# Minibinder design against a Nonomuraea histidine kinase-like ATPase domain-containing protein

Target sequence: MGNSEVVLWRSTTLRRDARTSWHARQATGLWLADHDPAVRSDALQIVAELVANVVQHVPNGRGRNWVGLRLGFGDGFVRLEVIDPGTPSPVPCFAPRQAGPLAESGRGLGIVACLSLRQGTRLLAGGRRVVWADVAAG

Starting binder sequence: MSKEELKKYFLLYGFLYAKKLGKSDEESKRLAQKGYNMAVASGMEITEEMVEFQADMMVDYALE

A model of the two together, with the target as the first chain:
Amino acid sequence: MGNSEVVLWRSTTLRRDARTSWHARQATGLWLADHDPAVRSDALQIVAELVANVVQHVPNGRGRNWVGLRLGFGDGFVRLEVIDPGTPSPVPCFAPRQAGPLAESGRGLGIVACLSLRQGTRLLAGGRRVVWADVAAG
Amino acid sequence: MSKEELKKYFLLYGFLYAKKLGKSDEESKRLAQKGYNMAVASGMEITEEMVEFQADMMVDYALE
Repeated sequence: MGNSEVVLWRSTTLRRDARTSWHARQATGLWLADHDPAVRSDALQIVAELVANVVQHVPNGRGRNWVGLRLGFGDGFVRLEVIDPGTPSPVPCFAPRQAGPLAESGRGLGIVACLSLRQGTRLLAGGRRVVWADVAAG
Repeated sequence: MSKEELKKYFLLYGFLYAKKLGKSDEESKRLAQKGYNMAVASGMEITEEMVEFQADMMVDYALE
């Protein structure tokens, strides 16, 4: 079920600060404005938790505090992806947990697990971590 | 900064980032362009403040 069946549709970048979750909800809400309100509502709750996970996992960076947000579609679901900025150094802070399930982080991901079809993480080529979830959409 | 200047910096940053990942000059140009095309197709608003991060991230996705 990996990324081969997801068509990424919208993306934005956000400052990583006290309002990151609010901005993520605003973007997601705008993107899904014409979609099923139940799907939109679930996506808003999930994106806030994914952002919280990324913010909690990434140590404070020097000079850069940005987060990526992407939304895509698959067969019967919406994919939400939050991309952390990664570390500014090749020395990994949490590298040994590269592809672990979200539940391994021990954070407030129960809401994501409850509301999503599936969730997970992956590393991009440059070492940035993606935290993602799929929301049922018909 | 104009949209044309932002595109120029996006492509330059993407190229330099791909080079740091060990890609050839030719492949780095291709990845930067692919990343830019993906950013535009997904409706990303490229901004002067974030253009380096945006370009880096999109090259990462272009490699995926």

All structures here are models, and all effects on binding are predicted from them rather than measured.

## The binder's central loop and the flanking contacts

The first variant replaces M with A at binder position 50, and predicted affinity decreases sharply. In the starting design, this loop methionine lies against the target's T13, L14, R15 and W66. With alanine, the model cannot place the binder reliably, which suggests that the starting interface depends on the long side chain. The starting design remains the baseline.

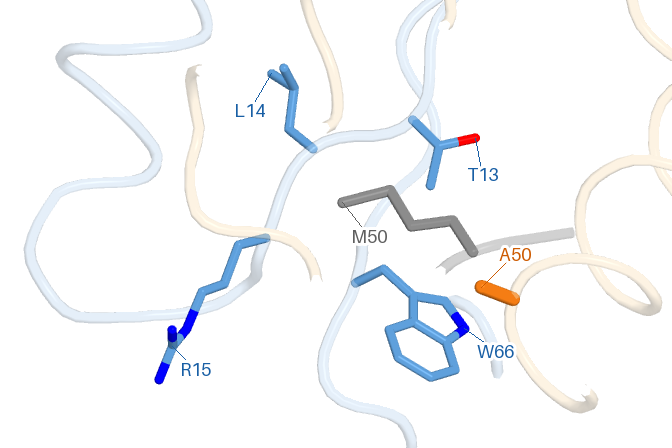
M to A at position 50, with the old side chain in gray, the new one in orange, and target residues T13, L14, R15 and W66 in blue. Only one of the repeated predictions is pictured each time, with dashes for its possible hydrogen bonds; the text follows the consensus of the predictions, so the two can differ.

L to M at position 21 is predicted to be neutral. The leucine, in the binder's first helix, only grazes the target's A125 and G126, and methionine grazes G126 alone. Either hydrophobic side chain seems adequate at this edge, and the baseline keeps leucine.

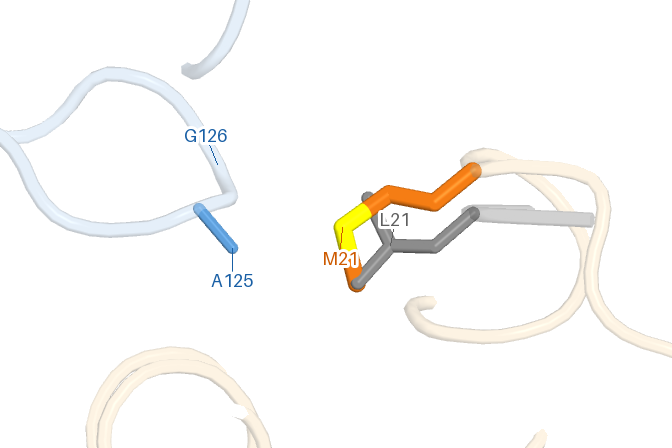
L to M at position 21, beside target residues A125 and G126.

The next variant combines S to N at position 42, M to E at position 50 and E to H at position 64, and is much less likely to bind, by the model. In the baseline, binder S42 hydrogen-bonds to target S11, binder M50 covers the patch around target W66, and binder E64 forms a salt bridge with target R122. No dependable binding arrangement emerges, and the loss cannot be assigned to any one replacement.

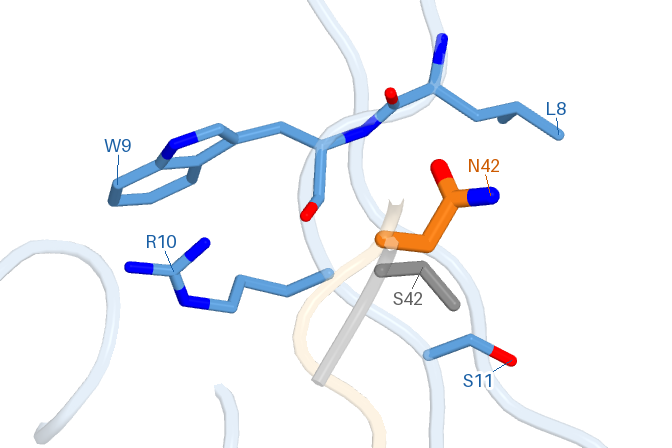
S to N at position 42, with target residues L8, W9, R10 and S11.

## The third helix and the target's strands

With F to N at position 53, the modelled interface deteriorates. The phenylalanine extends from the third helix over the target's T13, W66, V67, G68 and R128, whereas the asparagine variant has no well-defined placement. A small polar amide probably cannot cover this surface as a broad aromatic ring does.

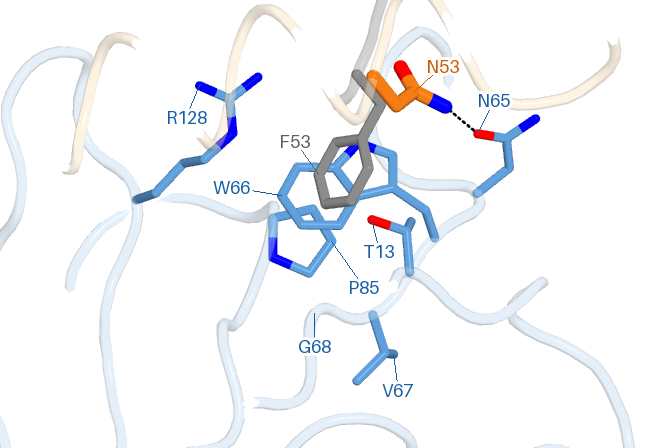
F to N at position 53, with target residues including T13, W66, V67, G68 and R128.

Together, A to L at position 41, M to Q at position 57 and D to L at position 60 are predicted to be strongly deleterious. In the baseline, binder A41 brushes target W9 and R10, and binder M57 rests on target T13 and I83. Binder D60 contacts the target's L124, hydrogen-bonds to the backbone of its G126 and pairs with its R128. The variant's placement is uncertain. Leucine cannot make the aspartate's polar interactions, but the other replacements may also contribute.

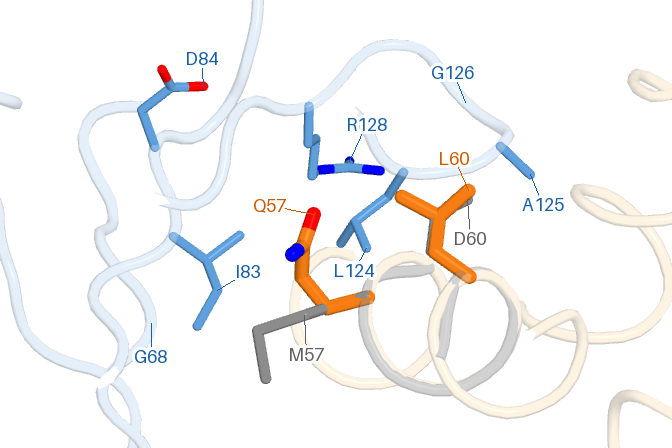
M to Q at position 57 and D to L at position 60, laid onto the baseline's pose, with target residues including I83, L124, G126 and R128.

Predicted affinity increases with M to I at position 57. Where methionine rests on the target's T13 and I83, isoleucine makes only light contact with its T13, G68, I83 and R128. Elsewhere, binder Y17 gains a hydrogen bond to the backbone of target G126. The shorter, branched side chain may let the binder settle more favorably, although the local contacts alone do not explain the gain. This variant becomes the baseline.

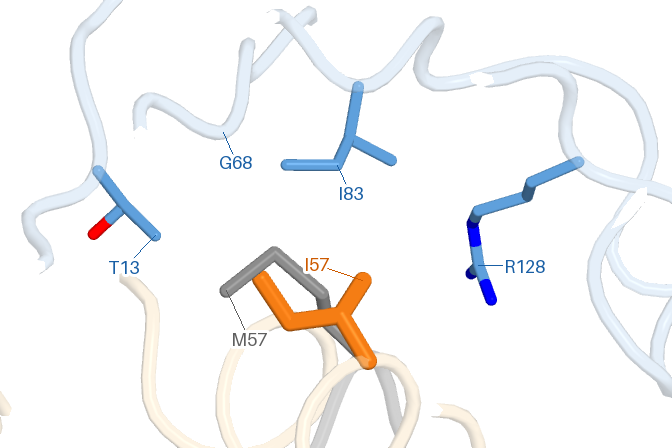
M to I at position 57, among target residues T13, G68, I83 and R128.

## The edges near target S11, A125 and R128

S to W at position 42 makes the binder less likely to bind, by the model. This second-helix serine touches the target's L8 and R10 and hydrogen-bonds to its S11. Tryptophan keeps the backbone-to-backbone bond and contacts target W9, R10, S11 and R70, but loses the additional hydrogen bond to S11. A small hydroxyl group appears to suit this spot better than extra bulk, and serine stays.

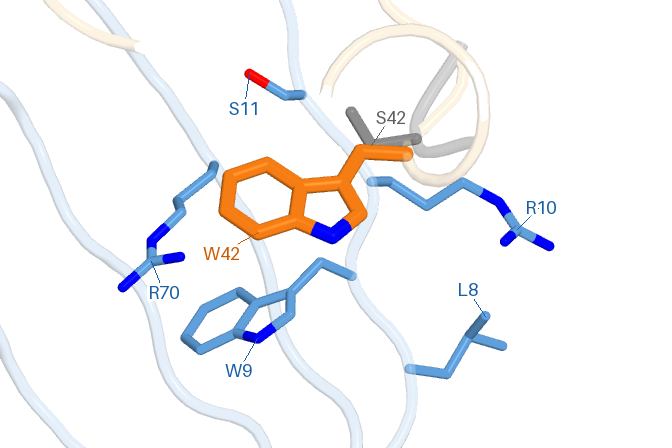
S to W at position 42, with target residues L8, W9, R10, S11 and R70.

L to D at position 21 causes a large decrease in predicted affinity. In the current baseline, the leucine lies against target A125, and with aspartate the model finds no convincing complex. Since methionine is tolerated in the starting design, the likely problem is a charge in a spot suited to nonpolar side chains.

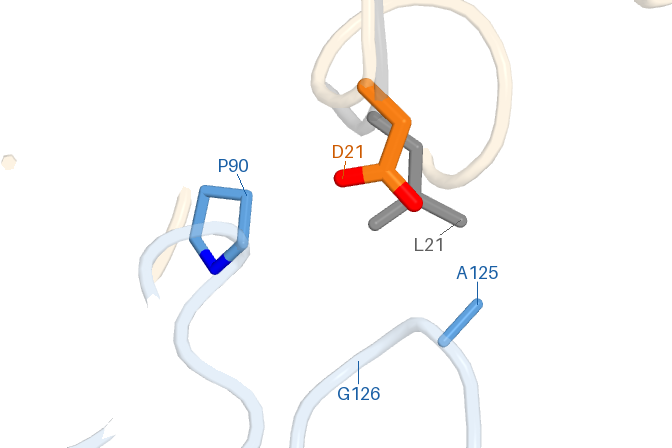
L to D at position 21, laid onto the baseline's pose, near target residues P90, A125 and G126.

The modelled interface improves greatly with D to E at position 56, in the third helix. Aspartate both presses against target R128 and forms a salt bridge with it, while glutamate keeps just the salt bridge. Binder S42 also shifts its contact from target L8 to W9. The extra methylene may let the charges pair at a more comfortable spacing. Binder E56 joins I57 in the baseline.

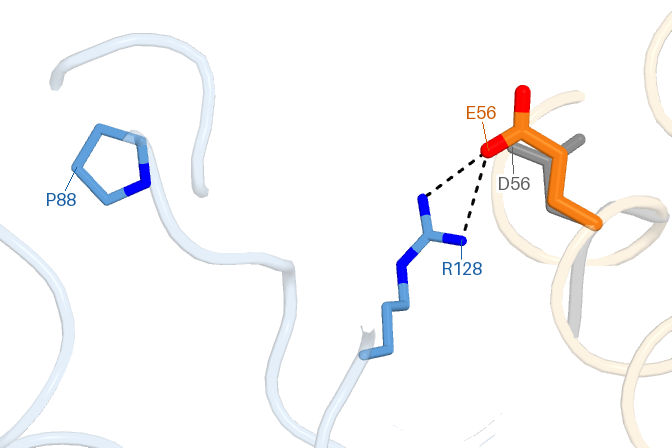
D to E at position 56, with target residues P88 and R128.

## The central loop and the salt bridges

E to P at position 45 is predicted to be deleterious. The loop glutamate has no persistent target contact, whereas proline meets target T12. Meanwhile, binder S42 loses its packing against target W9 and S11 and returns to L8. Proline's rigid backbone may disturb the neighboring contacts by more than its new one is worth.

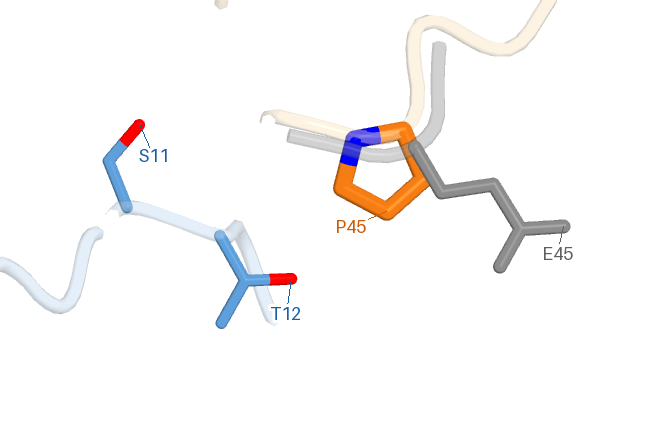
E to P at position 45, beside target residues S11 and T12.

M to A at position 50, tried again on the current baseline, leaves predicted affinity about the same. Alanine still touches target W66 but gives up T13, L14 and R15. Binder E49 loses its salt bridge with target R15 and gains a backbone hydrogen bond to target W66. The contrast with the first variant suggests that a binder carrying I57 and E56 depends less on this methionine. The baseline retains M50.

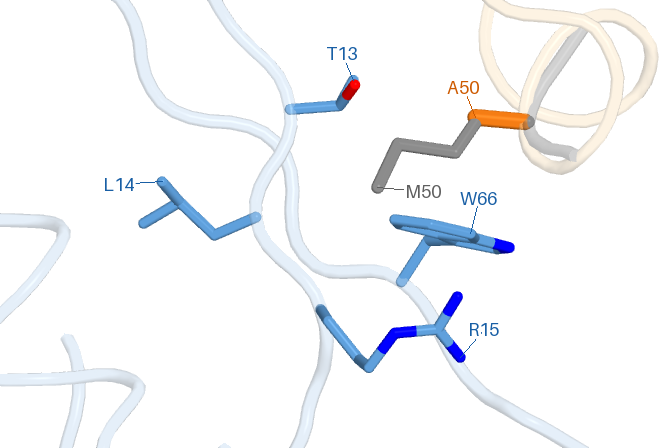
M to A at position 50, with target residues T13, L14, R15 and W66.

With E to R at position 56, predicted affinity falls steeply. The glutamate's salt bridge to target R128 is no longer possible, and the model cannot settle on a placement. Repulsion between the arginines is a plausible cause, consistent with both acidic residues pairing here.

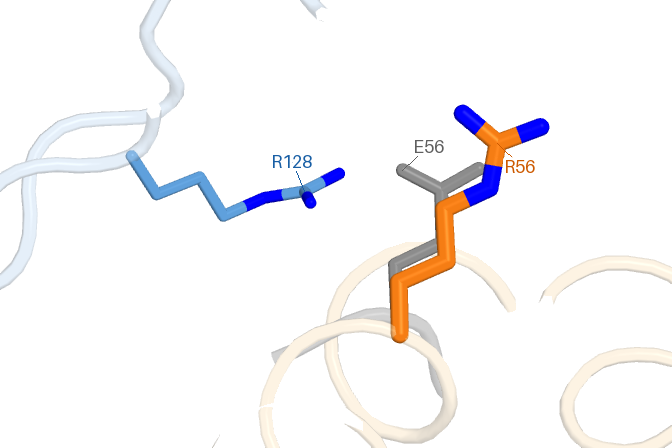
E to R at position 56, with target residue R128.

A variant with A to L at position 18, G to A at position 35 and E to P at position 45 is less likely to bind, by the model. Positions 18 and 35, in the first and second helices, have no lasting target contact before or after, and proline again meets target T12. Binder Y17 loses its hydrogen bond to target G126, while binder L21 and S42 lose contact with target A125 and W9, respectively. Proline is unfavorable alone and may account for the result, but the effects of the other replacements are unresolved.

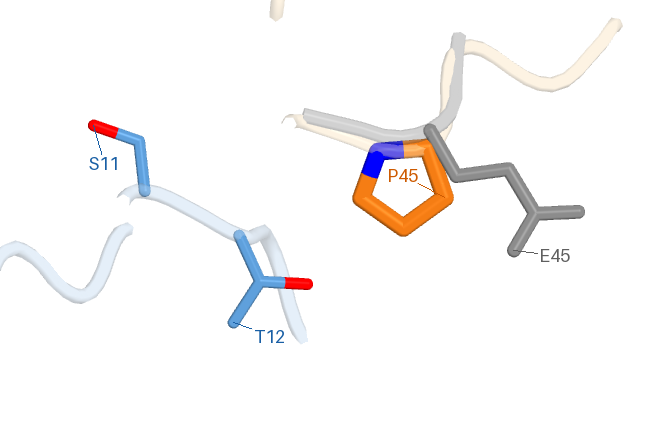
E to P at position 45 in the combined variant, with target residues S11 and T12.

The modelled interface deteriorates markedly with M to N at position 44, M to N at position 50 and M to K at position 58. Binder N44 keeps the methionine's contact with target S11, adds a hydrogen bond to it and reaches T12. Binder N50 retains only target W66, and position 58 trades a faint contact with target R70 for one with S11. Binder E49 and Y61 gain contacts, while S42 loses target W9. Because alanine at position 50 is tolerated on this baseline, lost packing there is probably not the whole explanation.

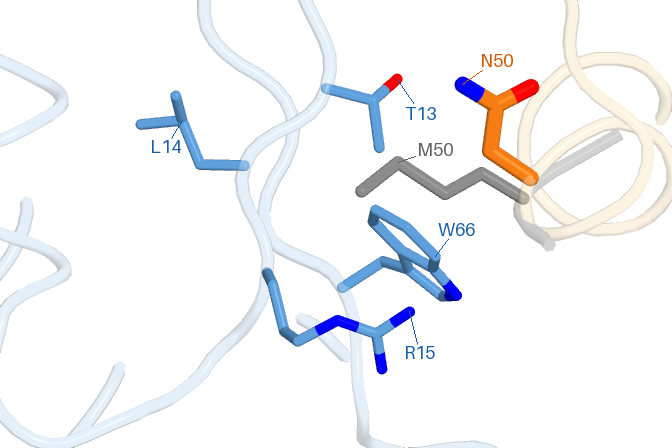
M to N at position 50, with target residues T13, L14, R15 and W66.

E to L at position 49 is predicted to be highly deleterious. Leucine preserves this loop position's contact with target W66 but cannot form the salt bridge with target R15. That bridge also disappears in the neutral alanine variant at position 50, so its loss alone may not explain the drop. That variant keeps the acidic side chain and gains a backbone hydrogen bond, either of which could matter.

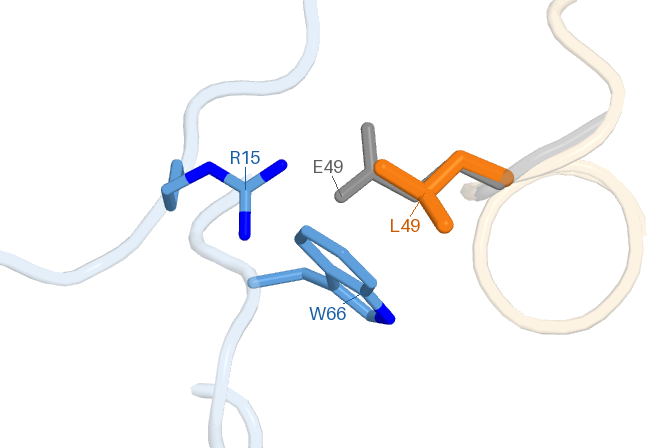
E to L at position 49, beside target residues R15 and W66.

## Positions outside the contact surface

L to D at position 12, K to Y at position 23 and N to D at position 37 are together predicted to be beneficial. These positions lie in the first helix, the following loop and the second helix, and none contacts the target consistently before or after. Binder D60 gains contact with target A125, while binder Y17 loses its hydrogen bond to target G126. The contacts do not explain the improvement, and no single replacement can be credited. All three are carried forward.

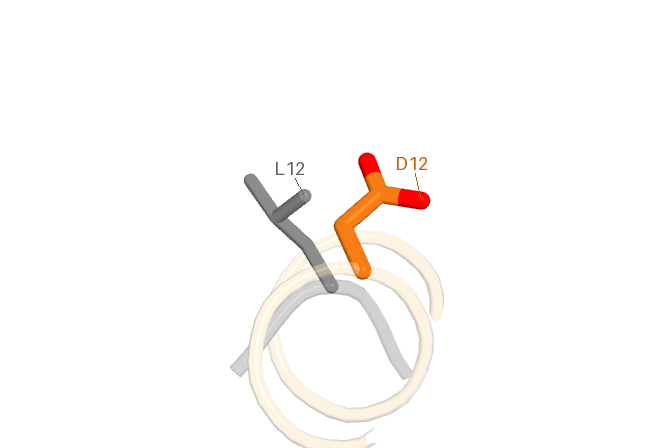
L to D at position 12, with no target residue close enough to be drawn.

## The final design and what the target wants

This last variant is the best overall, with predicted affinity far above that of the start. It differs from the starting binder by D12, Y23, D37, E56 and I57.

Final binder sequence: MSKEELKKYFLDYGFLYAKKLGYSDEESKRLAQKGYDMAVASGMEITEEMVEFQAEIMVDYALE

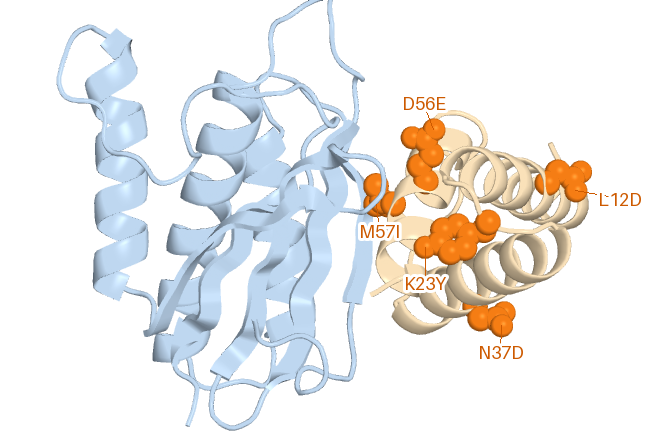
The final complex, with the target in pale blue, the binder in pale orange and the side chains that differ from the start as orange spheres.

The predictions favor a third helix that lays nonpolar side chains over the target's strands: an aromatic ring at position 53 against target T13 and W66, and isoleucine in preference to methionine at 57. Acidic residues should face the surrounding arginines, most clearly glutamate at 56 for target R128 and at 49 near target R15. Binder Q54, D60, Y61 and E64 make polar contacts with target T13, G126, E81 and R122, respectively, although no variant tests them individually.

At the edges, the model favors a small hydrogen-bonding serine at position 42 beside target S11, and a hydrophobic residue at 21 near target A125. Methionine is the safer choice at 50, with alanine tolerated once I57 and E56 are present. The predictions argue against a positive charge at 56, aspartate at 21, a small polar residue at 53, leucine at 49, tryptophan at 42 and proline at 45, even where these add new contacts.